# Nanobody substitutions against a SnoaL-like protein

The target was a SnoaL-like domain-containing protein from Enterobacterales.

Target sequence: MLALAWYKYVFSVNSEYKNIMDKQDIAVAEKWFEEFWEKGNASIVDELAIDKVLLCYPLTGKLSGKEALKEKILAFHRVFTRSHFELVDKCVGDDKVVARWQASATYTGKFGDLPEAKDKKIKFSGISILQIVDGKVVVDRGEEDRLAILQQIASQTVP

Starting nanobody, numbered sequentially: DVQLVESGGGLVQPGGSLRLSCAYSGSTSRILDMDWYRQAPGKERELVAGISIYGGGYADSTNYADSVKGRFTISRDSAKNTVYLQMNSLKPEDTAVYYCNADYGFDPNDPDYWGQGTQVTVSS

Folding the sequences together gives this model.
């Protein structure tokens, strides 16, 4: 009985610590999506990322460093205007937050190897795996539904 | 489902002003953007102006067709579920049926919602 009570106490303390760290990591990921991806607030990189932060998506390519991320997100928002992001599912494990998200934007201009278009409403989804260590984003990598983006850019969806 | 009702169209002389209103109702929580389109006779429908609704951000994000920048202003009143298009310095080429559109949901297969349109005529 005493040994079992001690085991339950140690387990409870470890579980509470893990839950607190998971909530903190989720909060960082949520703020990152809201400020970096949705709002295009490049200065959030100074607050929430490490110096050698990695960004890696098919859409953005592979980039490292705060200044590279700032330049990329500004370029993204010049073309993907009125962007909206919704995190639909989240799970956390170890030092990673996995988020399945949905996005909307008005595509005007040319981004990377995507075709040029004007005023194209696009909706796409993806999955991101953020590595968060000590409250800082170390890696933001993922996959987006690039085919959906290409199909909507090419479509003639005039009502 | 979302319902859109435009008002404020009419006949105006060149250089005049009109203010269009679009009242939206129904299941409005998933409206991402509200847009104004216009269609002149024999032409394709074109985007005139748009404004973000979803997310409740700090400032409304807007965009405009090049042909109306500086003359038209899109705005909203969230308390009244209404979007406005203030049209100043109107020109004959602004003559068209103006449609309100709700960009709804994050799925490409979500329905588009359209108003019935309101006629704007700019002529002497």
């Amino acid at each position: 009985m005493l040994a079992l009570a001690w085991y339950k106490y140690v387990f409870s303390v470890n579980s509470e610590y893990k839950n607190i760290m998971d909530k903190q990591d989720i909060a960082v990921a949520e703020k990152w999506f809201e400020e970096f991806w949705e709002k295009g607030n490049a200065s959030i990189v100074d607050e929430l990322a490490i110096d050698k932060v990695l960004l890696c998506y098919p859409l953005t390519g592979k980039l490292s460093g705060k200044e590279a991320l700032k330049e990329k997100i500004l370029a993204f928002h010049r073309v993907f205007t009125r962007s909206h992001f919704e995190l639909v599912d989240k799970c956390v494990g170890d030092d990673k937050v996995v988020a399945r998200w949905q996005a909307s934007a008005t595509y005007t201009g040319k981004f990377g190897d995507l075709p040029e278009a004007k005023d194209k409403k696009i909706k796409f989804s993806g999955i991101s795996i953020l590595q968060i260590v000590d409250g800082k984003v170390v890696v933001d990598r993922g996959e987006e539904d690039r085919l959906a983006i290409l199909q909507q850019i090419a479509s003639q969806t005039v009502p | 489902d979302v319902q859109l009702v435009e008002s404020g169209g009419g006949l105006v002389q060149p250089g005049g002003s009109l203010r269009l209103s679009c009242a939206y109702s129904g299941s409005t929580s998933r409206i991402l953007d509200m847009d104004w389109y216009r269609q002149a006779p024999g032409k394709e429908r074109e985007l005139v102006a748009g404004i973000s609704i979803y997310g409740g951000g700090y400032a409304d994000s807007t965009n405009y067709a090049d042909s109306v920048k500086g003359r038209f202003t899109i705005s909203r009143d969230s308390a009244k579920n209404t979007v406005y298009l203030q049209m100043n310095s109107l020109k004959p080429e602004d003559t068209a049926v103006y449609y309100c559109n709700a960009d709804y949901g994050f799925d490409p297969n979500d329905p588009d919602y359209w108003g019935q349109g309101t006629q704007v005529t700019v002529s002497s």

All structures and binding outcomes here came from model predictions, not measurements.

## Design 1: P108K

Binder P108, in CDR3, rested against target K123. Relative to the parent sequence, P108K made an equivalent predicted binder and was not kept. The lysine only grazed K123, and binder R45 left target P159, suggesting that neither contact mattered much.

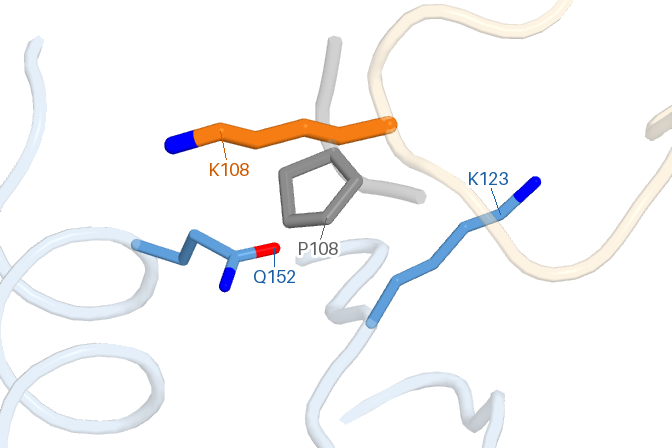
P108K beside target K123 and Q152, with the old side chain gray, the new one orange and target residues blue. The close-ups each come from a single predicted structure, whose polar contacts are dashed; some don't hold up in repeat predictions, and the text doesn't count them.

## Design 2: D33L+D35G+D103E+Y104I

Binder D33 and D35 (CDR1) formed salt bridges with target R82 and K121. In CDR3, D103 paired with target K121 and K123, and the Y104 backbone hydrogen-bonded to K123. The combination seemed highly unfavorable to predicted binding and was dropped. No reliable pose emerged, possibly because two acids facing basic residues were gone.

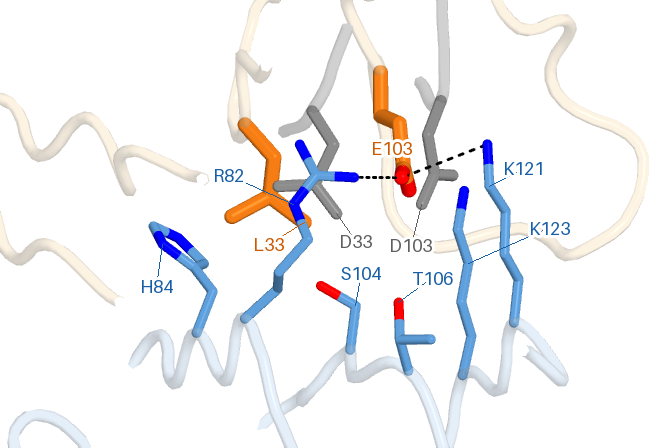
D33L and D103E near target R82, H84, K121 and K123.

## Design 3: D33I+D35G+Y58V+P108T

This design replaced the same CDR1 aspartates, along with binder Y58 (CDR2) and P108, which lay against target K39 and K123, respectively. Predicted binding went down sharply, and the parent sequence stayed. The model could not place the binder confidently. Loss of the acidic pair was again a plausible but unisolated cause.

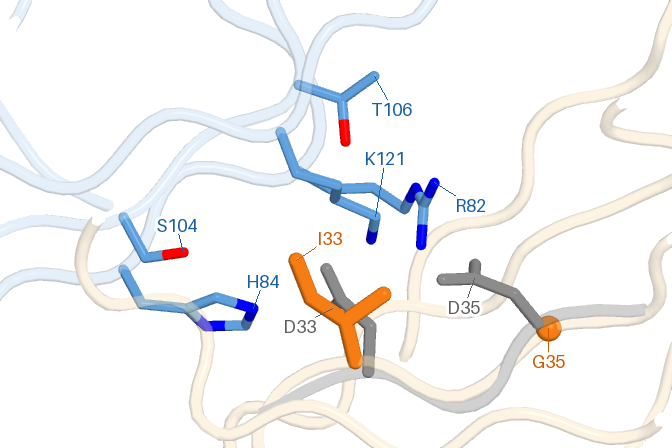
D33I and D35G, overlaid on the parent pose, near target R82, H84 and K121.

## Design 4: L32H

Binder L32, in CDR1, hydrogen-bonded through its backbone to target H84. The model returned severely impaired binding for L32H, which was discarded. No dependable pose formed. Histidine retains the backbone groups, so side-chain fit was the likelier problem.

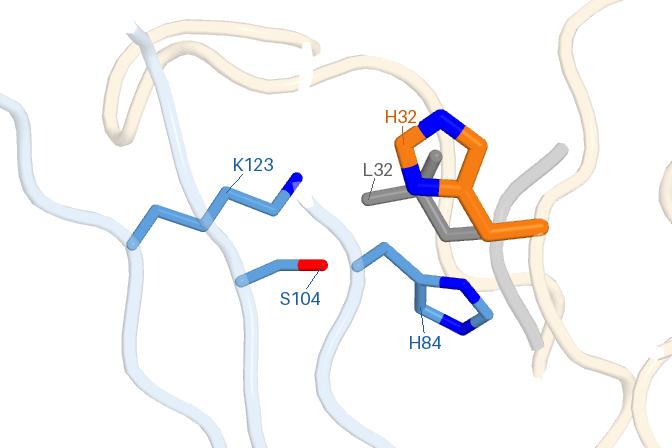
L32H near target H84, S104 and K123.

## Design 5: Y54R

Binder Y54, in CDR2, leaned on target H84. Carrying Y54R, the nanobody was predicted to bind more strongly, and it became the parent sequence. R54 made a backbone hydrogen bond to H84 and took over the salt bridge to target E86 from binder R30. Its long, positive side chain probably suited this acidic spot on the strand.

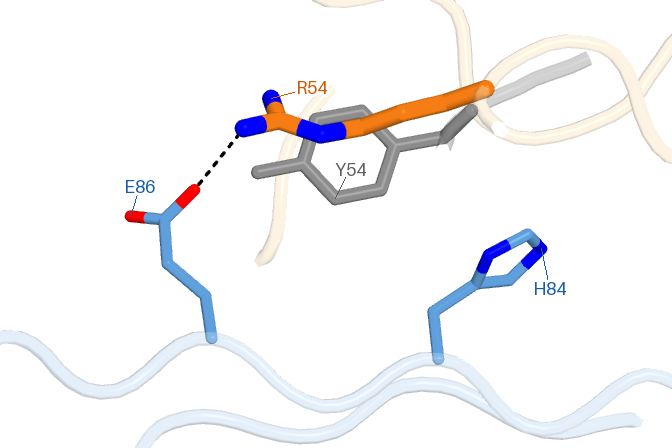
Y54R with target H84 and E86.

## Design 6: R54Y+G105P+F106Y+D107N

Binder R54 paired with target E86. In CDR3, the G105 backbone bonded to target K123, D107 brushed that lysine, and F106 covered target H84, E86 and Q102 through S104. Grafting these substitutions onto the parent sequence greatly loosened its predicted grip, so none was retained. The pose was unresolved. Proline lacks an amide hydrogen and restricts the backbone, which may have compounded the loss of R54.

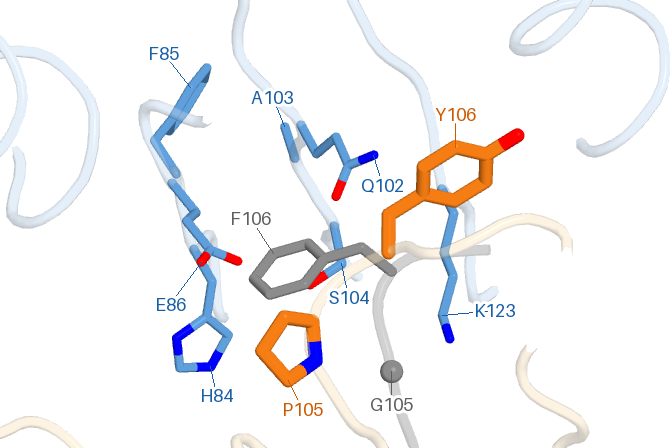
F106Y and G105P near target H84, E86, Q102 and K123.

## Design 7: L32I

In the parent sequence, binder L32 now packed against target H84. L32I made a poorer predicted binder and was rejected. Isoleucine touched both H84 and target S104, and binder S52 gained a hydrogen bond to H84. These contacts did not explain the decline, though branching nearer the backbone may have strained CDR1.

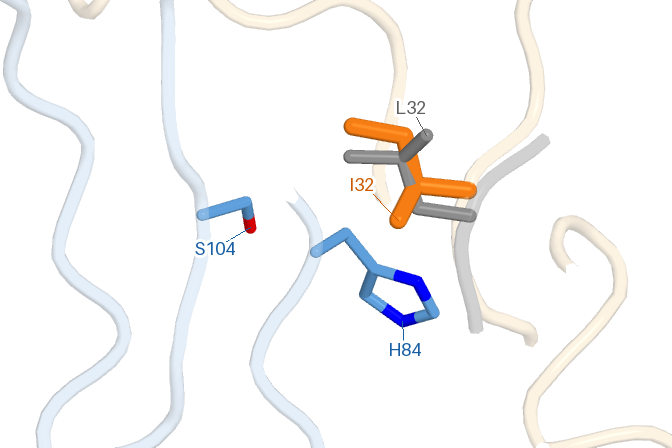
L32I with target H84 and S104.

## Design 8: G50L+I51V+G57R+G105L

In CDR2, binder G50 and I51 skimmed target R82, and G57 skimmed target K39. The G105 backbone bonded to target K123. Together, the substitutions appeared very unfavorable to modelled binding and were set aside. No credible pose remained, perhaps because bulky residues had replaced three glycines.

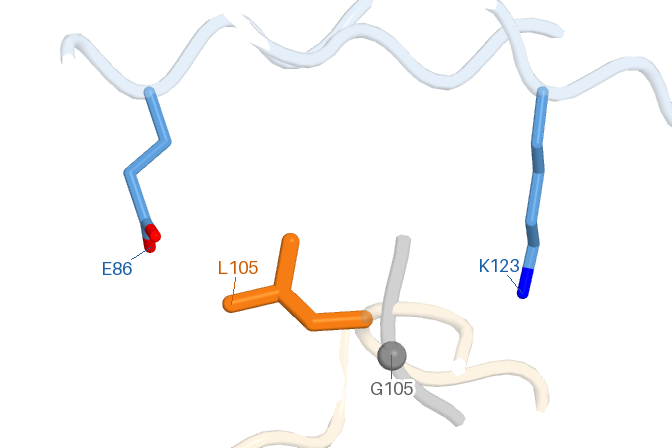
G105L, overlaid on the parent pose, near target E86 and K123.

## Design 9: D110T

Binder D110, in CDR3, had no persistent target contact. With D110T, predicted binding stayed put, as did the parent sequence. Binder R30 regained its salt bridge to target E86, but the threonine made no steady contact, consistent with a position outside the interface.

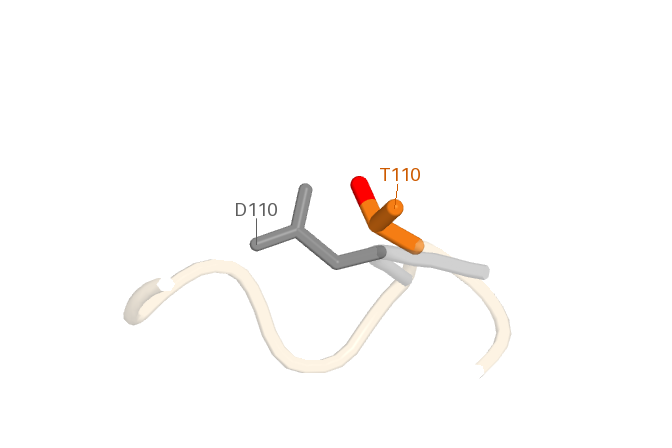
D110T, with no target residue close enough to draw.

## Design 10: D107E

Binder D107 made glancing contact with target K123. The model showed essentially unaltered binding for D107E, which was not adopted. The longer glutamate hydrogen-bonded to target Q102, perhaps gaining little over bonding to water.

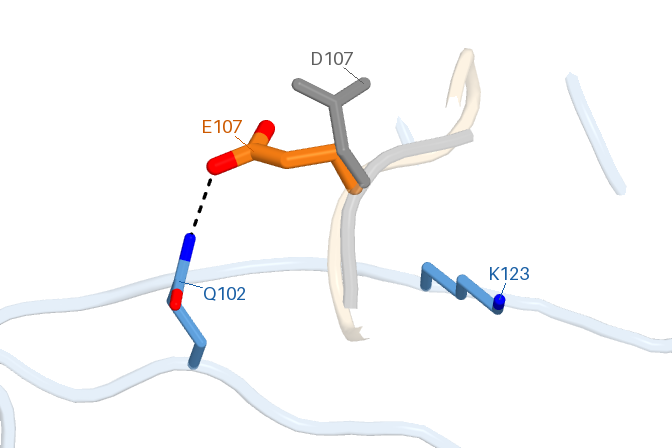
D107E with target Q102 and K123.

## Design 11: L32Y

Binder L32 sat against target H84. With L32Y, the nanobody was expected to bind far more weakly than the parent sequence, which was retained. No confident pose was found. Alongside the histidine and isoleucine results, this suggested a site fitted to leucine's shape.

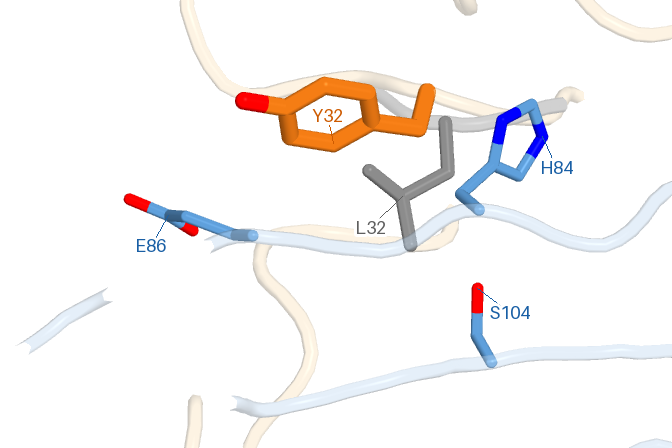
L32Y near target H84, E86 and S104.

## Design 12: R54G+D103Y+F106H+P108R

Binder R54 paired with target E86, D103 paired with target K121 and K123, F106 lay across the target strands, and P108 touched K123. Introducing the substitutions drastically loosened the predicted grip, and they were abandoned. The binder had no trustworthy pose. Losing both the arginine and the phenylalanine's nonpolar face may have contributed.

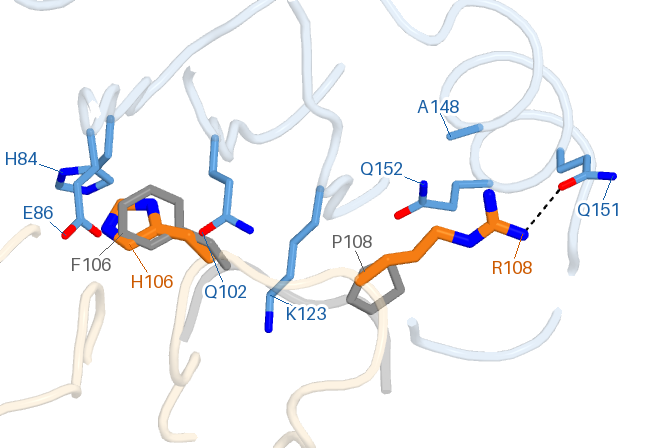
F106H and P108R near target H84, E86, Q102, K123 and Q152.

## Design 13: D103V

Binder D103 packed against target K121 and formed salt bridges with it and K123. D103V made a better predicted binder and became the parent sequence. Valine kept the packing without the salt bridges, and binder D33 also lost its bridge to K121. Meanwhile, D33 settled against target H84, and the binder's D107 backbone bonded to K123. The lysine pairings may not have repaid the cost of stripping water from the aspartate.

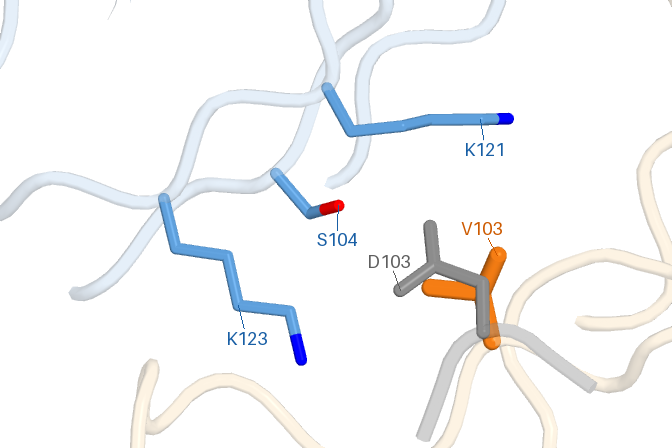
D103V with target S104, K121 and K123.

## Design 14: F106S

Binder F106 spanned target H84 through E86 and Q102 through S104. F106S proved unfavorable to predicted binding and was not kept. Serine reached only E86, Q102 and A103, and binder D33 lost its packing against target R82 and H84. New salt bridges elsewhere apparently could not replace the ring's broad coverage.

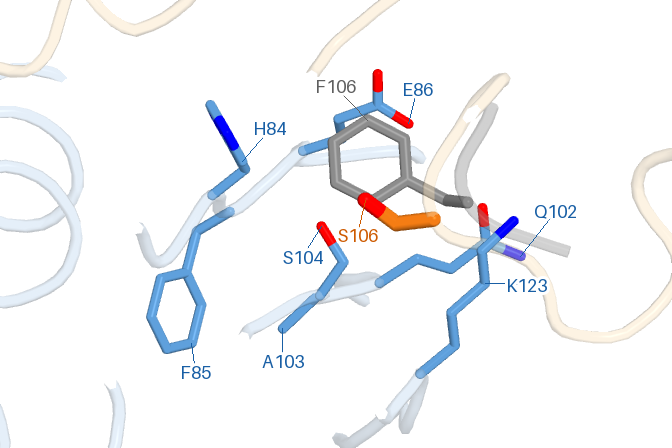
F106S near target H84, F85, E86, Q102, A103 and S104.

## Design 15: S52T+I53V+G57S+Y58R

In CDR2, binder S52 grazed target R82 and H84, I53 and G57 had no steady contacts, and Y58 rested on target K39. Predicted binding went up, and all four substitutions entered the parent sequence.

S57 hydrogen-bonded to target E34, while R58 packed against target E38 and K39 and bonded to the backbone of target S83. T52 only grazed H84, and V53 stayed clear. Binder Y37 and N101 engaged target K121 as binder D35 released it. Polar groups facing the helix's glutamates plausibly helped, but no substitution was tested alone.

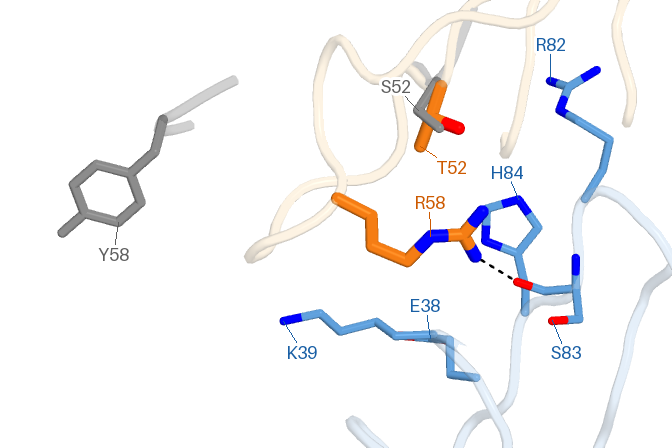
Y58R and S52T, with the old binder overlaid on the new pose, near target E38, K39, R82, S83 and H84.

## Design 16: T52S+S57G+R58Y+V103D

Binder T52 and V103 brushed target H84 and S104, respectively, while S57 bonded to target E34 and R58 to target S83. The model indicated impaired binding for these reversions, so the parent sequence stood. Y58 bonded to the backbone of target K39 and G40, and binder D33, D35 and D103 regained salt bridges to target K121. However, the E34 and S83 bonds disappeared, as did the K121 contacts of binder Y37 and N101. Those losses may have outweighed the restored charge pairs.

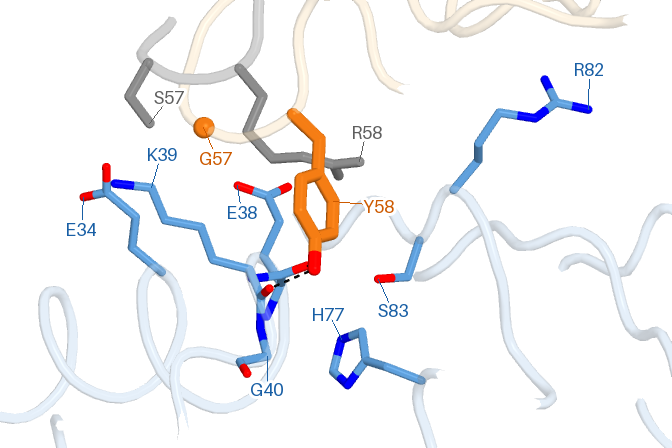
R58Y and S57G near target E34, E38, K39, G40 and S83.

## Design 17: G50L

Binder G50 lightly contacted target R82. Carrying G50L, the nanobody was a far weaker predicted binder, and the substitution was rejected. Leucine packed against R82, but binder framework residue N63 lost both its packing and its hydrogen bond there. Glycine probably left room for that pairing, which may also have mattered in design 8.

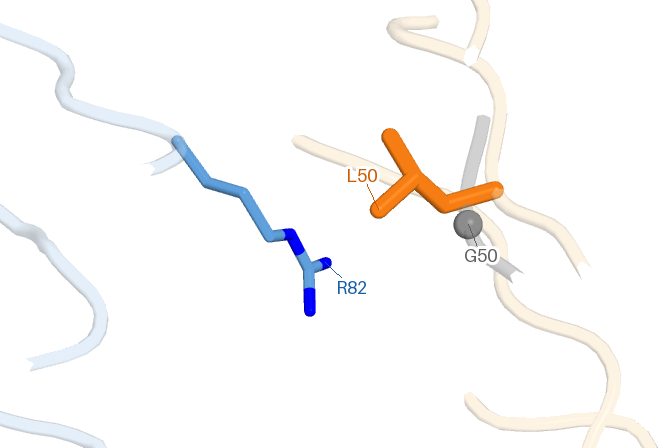
G50L beside target R82.

## What the predictions favored

Design 15 was best overall, carrying S52T+I53V+Y54R+G57S+Y58R+D103V. It had a confidently modelled interface and far better predicted binding than the starting nanobody.

Final sequence: DVQLVESGGGLVQPGGSLRLSCAYSGSTSRILDMDWYRQAPGKERELVAGITVRGGSRADSTNYADSVKGRFTISRDSAKNTVYLQMNSLKPEDTAVYYCNAVYGFDPNDPDYWGQGTQVTVSS

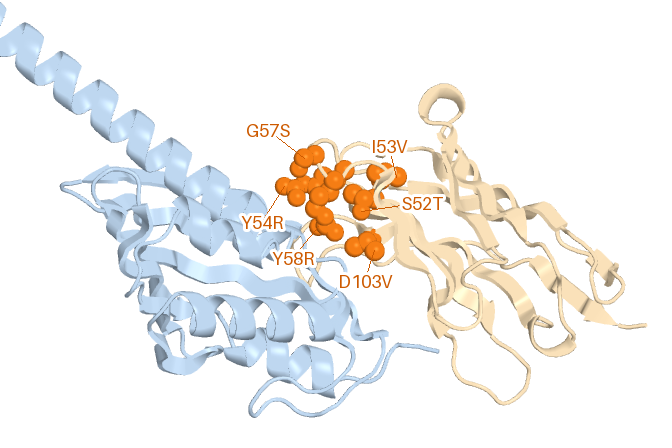
The final complex, with the target pale blue, the binder pale orange and substituted side chains as orange spheres.

On the target's strands, the predictions favored a broad aromatic ring at binder 106, leucine at 32 against target H84, and arginine at 54, which ultimately paired with target E38 and E86. Binder S57 and R58 supplied polar contacts toward the neighboring helix and loop, though their support came only from grouped substitutions.

Around target R82, the favored arrangement was acidic binder D33 and D35, hydrogen-bonding N63, and glycine at 50. Target K123 was held by the backbone of binder 104 and 105. Target K121 met binder Y37, N101 and D112, and valine was preferred to aspartate at nearby binder 103. Single substitutions at binder 107, 108 and 110 made little difference.

The predictions argued against bulk at binder 50, rings or beta-branching at 32, shrinking F106, and, less directly, removing both CDR1 aspartates.